# Nanobody substitutions at the surface of a HigA antidote protein

The surface covered by this nanobody belonged to a bacterial addiction module antidote protein of the HigA family. It comprised a largely hydrophobic helical patch carrying a glutamate, bordered by a short loop and the N-terminal segment.

Target sequence: MATTHAVADAPPGEILLEEFMAPLGLSQNALGRALRVPPRRINEIVHGKRSITPDTALRLARYFGTSAQFWLNVQQNYDLAKSQRELDSVLADIVPHPDVAA

Starting nanobody: EVQLLESGGGLVQPGGSLRLSCAASGFTGPYSFLSWVRQAPGKGPEWVSGIIWLDGTTYYADSVQGRFTISRDNSKNTLYLQMNSLRAEDTAVYYCARSPPALFRKAMRRGDFDSRGQGTLVTVSS

Modelled complex:
Amino acid sequence: MATTHAVADAPPGEILLEEFMAPLGLSQNALGRALRVPPRRINEIVHGKRSITPDTALRLARYFGTSAQFWLNVQQNYDLAKSQRELDSVLADIVPHPDVAA
Amino acid sequence: EVQLLESGGGLVQPGGSLRLSCAASGFTGPYSFLSWVRQAPGKGPEWVSGIIWLDGTTYYADSVQGRFTISRDNSKNTLYLQMNSLRAEDTAVYYCARSPPALFRKAMRRGDFDSRGQGTLVTVSS
Repeated sequence: MATTHAVADAPPGEILLEEFMAPLGLSQNALGRALRVPPRRINEIVHGKRSITPDTALRLARYFGTSAQFWLNVQQNYDLAKSQRELDSVLADIVPHPDVAA
Repeated sequence: EVQLLESGGGLVQPGGSLRLSCAASGFTGPYSFLSWVRQAPGKGPEWVSGIIWLDGTTYYADSVQGRFTISRDNSKNTLYLQMNSLRAEDTAVYYCARSPPALFRKAMRRGDFDSRGQGTLVTVSS
């Protein structure tokens, strides 16, 4: 059933919207202008249709005063958690290399 | 909903050491700026130290720089404050507090936080 986790794997768009844009009162259009990207990129990230790439991470880091690694970690945490759920049966079929199995 | 529970306070002599803990739950943990804030009797709150959880960047008030160390344990979802070389003026109730990561510099300057615990008392006295 539901698992309580200490580390959240929230969608990157949710983090961008709720933890950065909303507290600063930024619209998607305003952020697009500030980052010098089409507003469609911001909209797609917010709605989970587009990943945060290194290009976007660098722009966000410059504008918000974070590291670029912060944004890549947000995306990576989400992608890894999602992929593990989707690949569970596939990963069970992969046999570890005999020299790394203890 | 962020839930923060402080512990580890007590009575200690000047020059002594103490380690505070903050158990955190029910929040978007890695995406937070977590801080220690203290309030001495009759005074307003004073930001002490903070950490951007996800990338580990730490910050300290000038008054505690070199004496206090903030740290975290991801496996226990716990924030720590190691306090060394304690002085009488460090006597206060210490709170664990959260702010959105976009506002961490404002939180350090103005003490604006969107969540805090009930606090743990540290008394530095002979």

All structures and the effects of all substitutions were computed, and none was measured. Numbering ran sequentially along each chain, without an antibody scheme. Each design was compared with the baseline, the best sequence up to that point.

## 1. Alanine in place of Pro101

Predicted binding was severely impaired with alanine in place of Pro101. This CDR3 proline had rested against the target's Glu19, Phe20 and Phe70, and the variant could not be placed reliably. The ring probably supplied both nonpolar surface and loop rigidity.

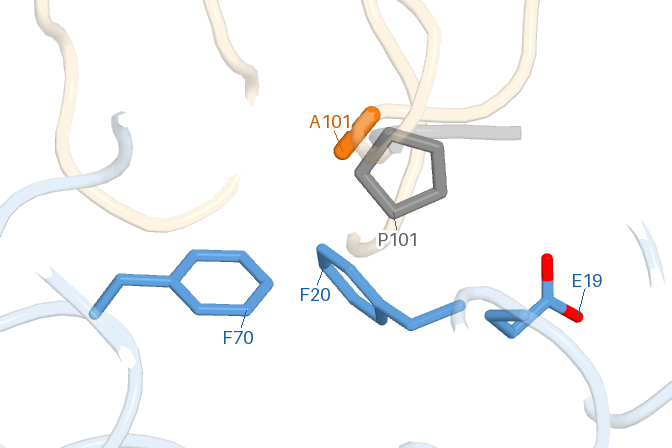
Alanine (orange) in place of Pro101 (gray), with target Glu19, Phe20 and Phe70 (blue). Throughout, dashed lines are the polar contacts of just the one model drawn; only those that persist from model to model count as bonds in the text.

## 2. Proline in place of Phe104

When proline was introduced in place of Phe104, modelled binding declined sharply. The CDR3 phenylalanine had only grazed target Gly65, yet no dependable complex emerged without it. So small a contact hardly explained the loss, which suggested a role in shaping the loop.

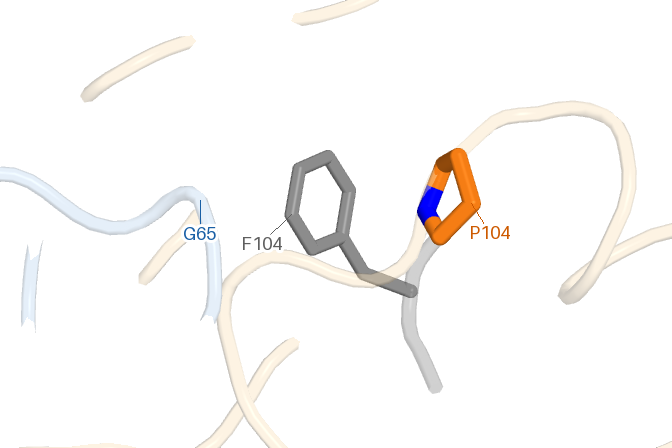
Proline in place of Phe104, laid onto the baseline pose beside target Gly65.

## 3. Phenylalanine in place of Ala102

With phenylalanine in place of Ala102, expected affinity decreased greatly. The alanine's methyl group, in CDR3, had sat against target Phe20 and Leu24, whereas the variant had no convincing position. Although these neighbours were hydrophobic, they probably left no room for a ring.

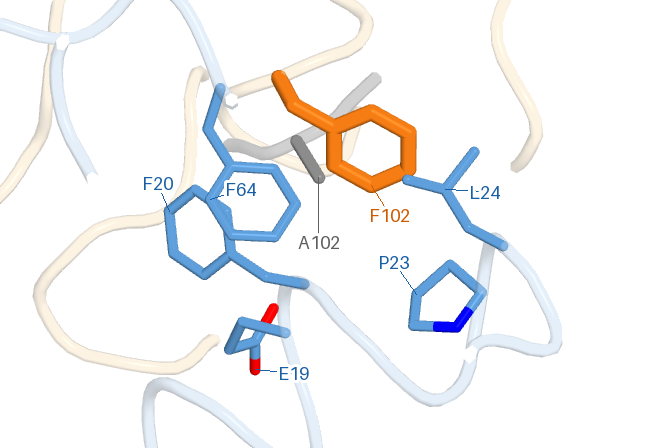
Phenylalanine in place of Ala102, with target Glu19, Phe20, Pro23, Leu24 and Phe64.

## 4. Tyrosine in place of Ala102

Computed binding was badly impaired with tyrosine in place of Ala102. The fit against target Phe20 and Leu24 again gave way to an uncertain arrangement. A hydroxyl on the ring offered no rescue, consistent with a problem of size.

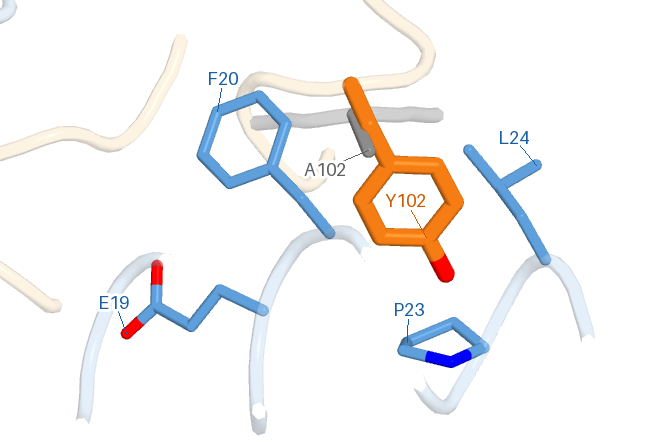
Tyrosine in place of Ala102, with target Glu19, Phe20, Pro23 and Leu24.

## 5. Threonine in place of Ser99

When threonine was put in place of Ser99, predicted binding declined. This CDR3 serine had no consistent target contact, but the variant's placement became unreliable. The contacts gave no explanation; threonine's branched side chain may have disturbed the loop.

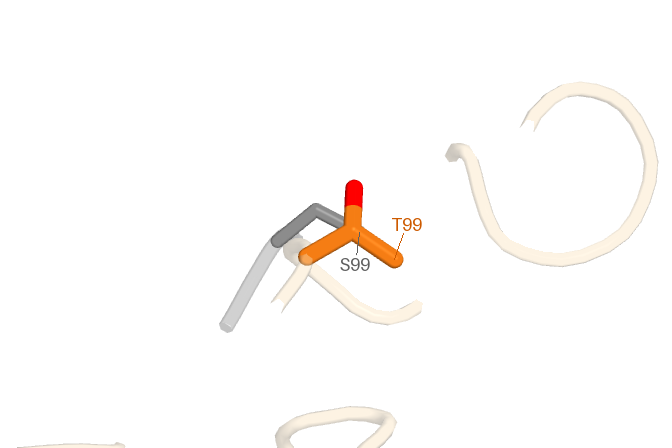
Threonine in place of Ser99, with no target residue near enough to draw.

## 6. Serine in place of Pro30

Expected affinity held with serine in place of Pro30. The CDR1 proline had leaned on target Ala8, and serine lay against neighbouring Val7 instead, apparently an even trade. The starting sequence remained the baseline.

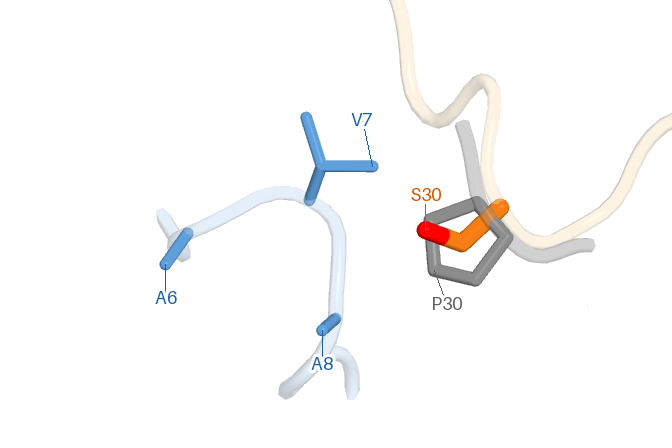
Serine in place of Pro30, with target Ala6, Val7 and Ala8.

## 7. Tryptophan in place of Pro30

Modelled binding was improved with tryptophan in place of Pro30. Tryptophan kept the contact with target Ala8, while the binder's Tyr31 gained a hydrogen bond to the backbone of target Ala10. The benefit may have come from CDR1 settling better against the N-terminal segment. Trp30 was carried forward.

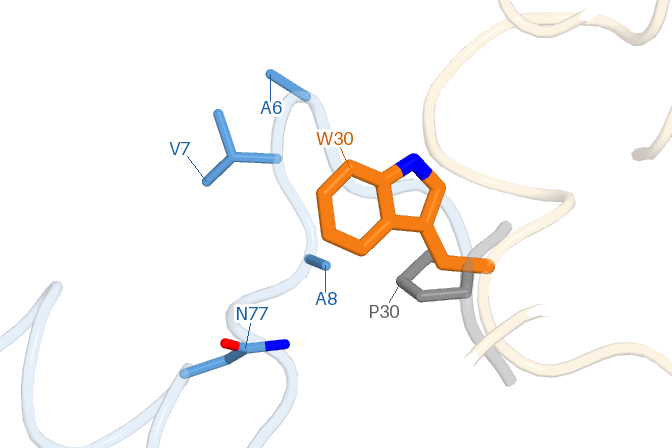
Tryptophan in place of Pro30, with target Ala6, Val7, Ala8 and Asn77.

## 8. Leucine in place of Ile52

When leucine was introduced in place of Ile52, predicted binding probably declined. The CDR2 isoleucine had pressed against target Phe70, but leucine made no lasting contact. The two are equal in size, so the position of the branch may have mattered for meeting the ring. Ile52 stayed.

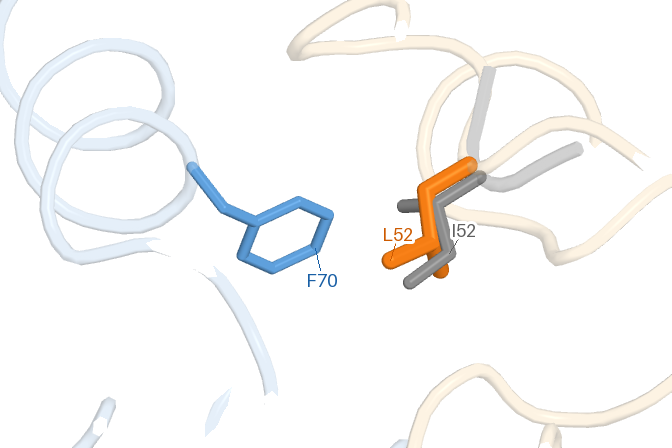
Leucine in place of Ile52, with target Phe70.

## 9. Isoleucine in place of Leu103

With isoleucine in place of Leu103, computed affinity held. The CDR3 leucine had covered target Pro23 and Leu24, whereas isoleucine only brushed Leu24. This spot seemed to tolerate looser hydrophobic packing, and the baseline kept leucine.

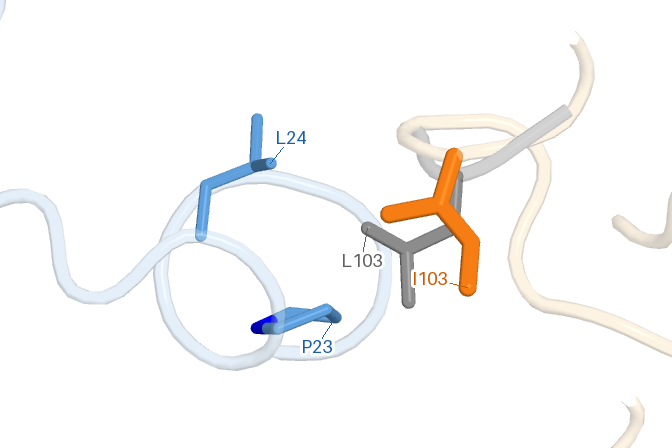
Isoleucine in place of Leu103, with target Pro23 and Leu24.

## 10. Glycine in place of Ala102

Predicted binding was improved with glycine in place of Ala102. Alanine's packing against target Phe20 and Leu24 was exchanged for a hydrogen bond between the backbones of glycine and target Glu19, although the binder's Pro101 lost contact with target Phe70. Removing the side chain probably let the main chain approach the helix, which also fitted the poor results with aromatic residues. Gly102 joined Trp30 in the baseline.

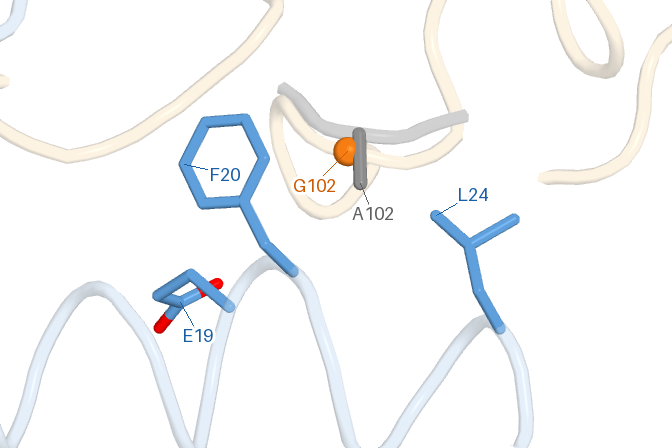
Glycine in place of Ala102, with target Glu19, Phe20 and Leu24.

## 11. Glutamine in place of Gly102

When glutamine was put in place of Gly102, modelled binding fell steeply. Where glycine had bonded to the backbone of target Glu19, no trustworthy complex remained. A flexible polar side chain had now failed like the rings, pointing to lack of space as the common cause.

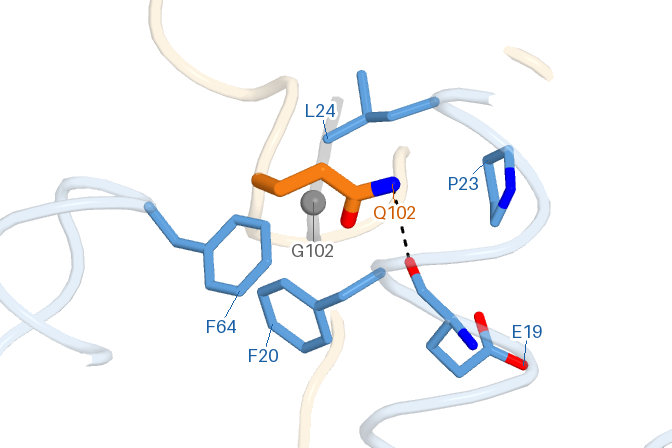
Glutamine in place of Gly102, with target Glu19, Phe20, Pro23, Leu24 and Phe64.

## 12. Lysine in place of Arg98

With lysine in place of Arg98, expected affinity decreased greatly. The CDR3 arginine had formed a salt bridge with target Glu19, and the lysine variant found no settled position. Positive charge alone was apparently insufficient; the pairing probably needed arginine's reach and its flat guanidinium group, which can engage both oxygens of a carboxylate.

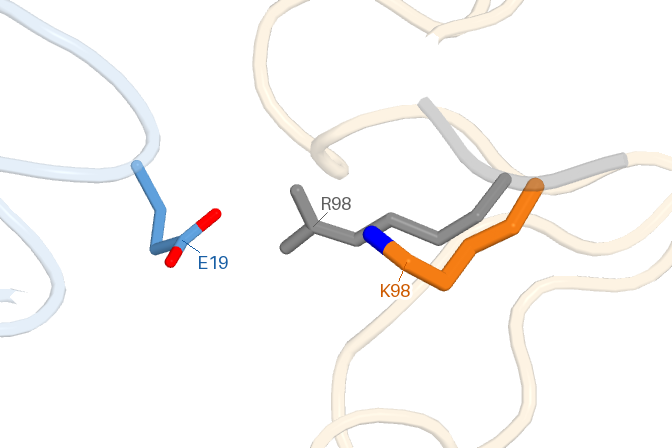
Lysine in place of Arg98, with target Glu19.

## 13. Aspartate in place of Trp30

Computed binding was preserved with aspartate in place of Trp30. Tryptophan had lain against target Val7 and Ala8. Aspartate kept the Ala8 contact and hydrogen-bonded to target His5, which the binder's Asn77 now also touched. These additions may have offset the lost packing, so a large aromatic was not essential here. Trp30 was retained.

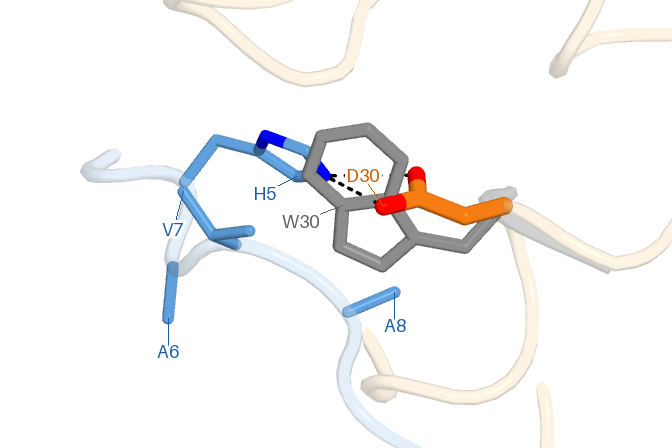
Aspartate in place of Trp30, with target His5, Ala6, Val7 and Ala8.

## 14. Arginine in place of Lys106

When arginine was introduced in place of Lys106, predicted binding improved. The CDR3 lysine had made no persistent contact, while arginine just reached target Pro23 and Leu24. Its broader tip may have helped cover the edge of the patch, though such light contact explained little. Arg106 entered the baseline.

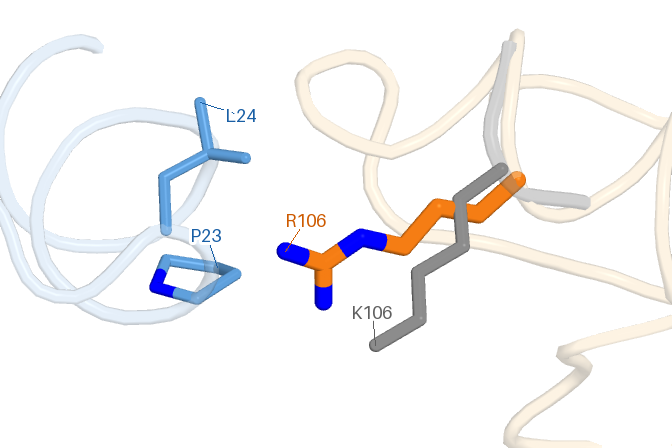
Arginine in place of Lys106, with target Pro23 and Leu24.

## 15. Methionine in place of Tyr31

With methionine in place of Tyr31, modelled affinity decreased sharply. The CDR1 tyrosine had hydrogen-bonded to the target backbone at Ala8, Asp9 and Ala10 while nestling against Ala8, Ala10, Ile15 and Val74. Methionine touched target Ile15, Glu19 and Phe70 but made none of those bonds. Hydrophobic contact alone seemed unable to replace tyrosine's hold on the N-terminal segment.

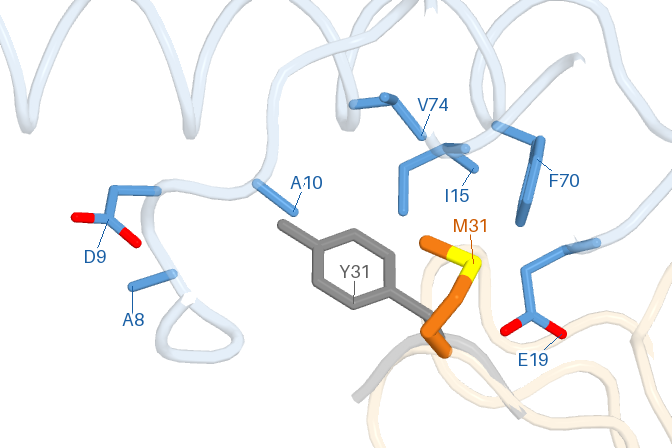
Methionine in place of Tyr31, with target Ala8, Asp9, Ala10, Ile15, Glu19, Phe70 and Val74.

## 16. Serine in place of Phe104

Predicted binding was severely impaired with serine in place of Phe104. In this baseline the ring lay against target Gly65, and without it the complex was poorly defined. Since both serine and proline fared badly, loss of the ring was a likelier cause than proline's backbone restriction alone.

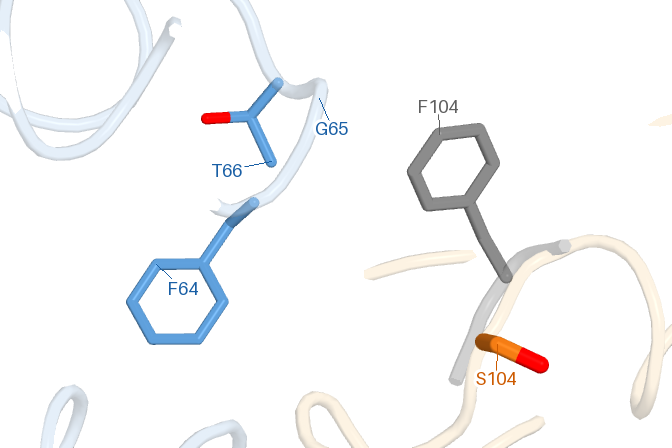
Serine in place of Phe104, laid onto the baseline pose beside target Phe64, Gly65 and Thr66.

## 17. Histidine in place of Phe27

When histidine was put in place of Phe27, computed binding held steady. The CDR1 phenylalanine had skimmed target Thr4, Val7 and Ala10, and histidine kept no regular contact. Those glancing contacts apparently contributed little. The baseline was unchanged.

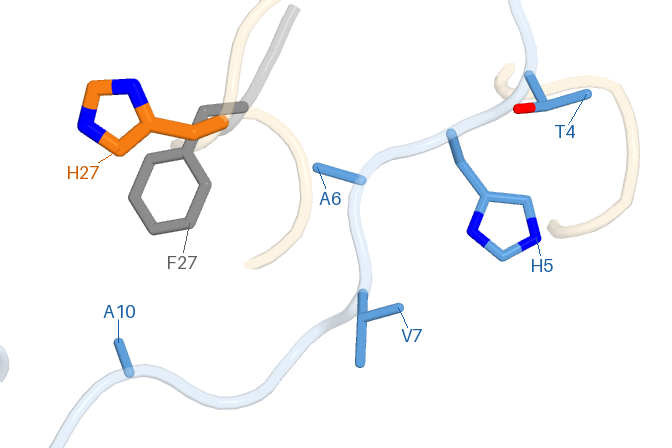
Histidine in place of Phe27, with target Thr4, His5, Ala6, Val7 and Ala10.

## The resulting nanobody and the target's preferences

Design 14 was the best overall, with tryptophan in place of Pro30, glycine in place of Ala102 and arginine in place of Lys106. Its predicted binding was far better than that of the starting nanobody, and its interface was modelled with confidence.

Final sequence: EVQLLESGGGLVQPGGSLRLSCAASGFTGWYSFLSWVRQAPGKGPEWVSGIIWLDGTTYYADSVQGRFTISRDNSKNTLYLQMNSLRAEDTAVYYCARSPPGLFRRAMRRGDFDSRGQGTLVTVSS

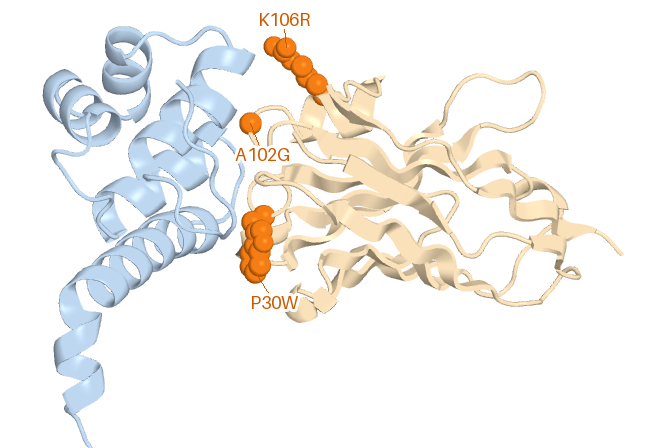
The final complex, with the target in pale blue, the binder in pale orange and the side chains that differ from the start as orange spheres.

The predictions favored a CDR3 fitted closely to the target's helix from Glu19 to Leu24. On the binder, this meant arginine at 98 for the salt bridge, proline at 101 against target Glu19, Phe20 and Phe70 (all contacted in the final model), and glycine at 102 for the backbone hydrogen bond. Leucine or isoleucine served at 103, phenylalanine was preferred at 104, and arginine outperformed lysine at 106.

In the other loops, the predictions favored tyrosine at 31, combining packing with hydrogen bonds to the target backbone, and probably isoleucine at 52 against target Phe70. Position 30 was more permissive, with tryptophan improving on proline and aspartate doing about as well as tryptophan, and position 27 accepted histidine. The binder's Leu54, Asp55, Pro100 and Arg105 also contacted the target but were never varied.

The changes to avoid, according to these models, were bulk at 102, loss of the rings at 31, 101 or 104, and two seemingly conservative substitutions, lysine at 98 and threonine at 99.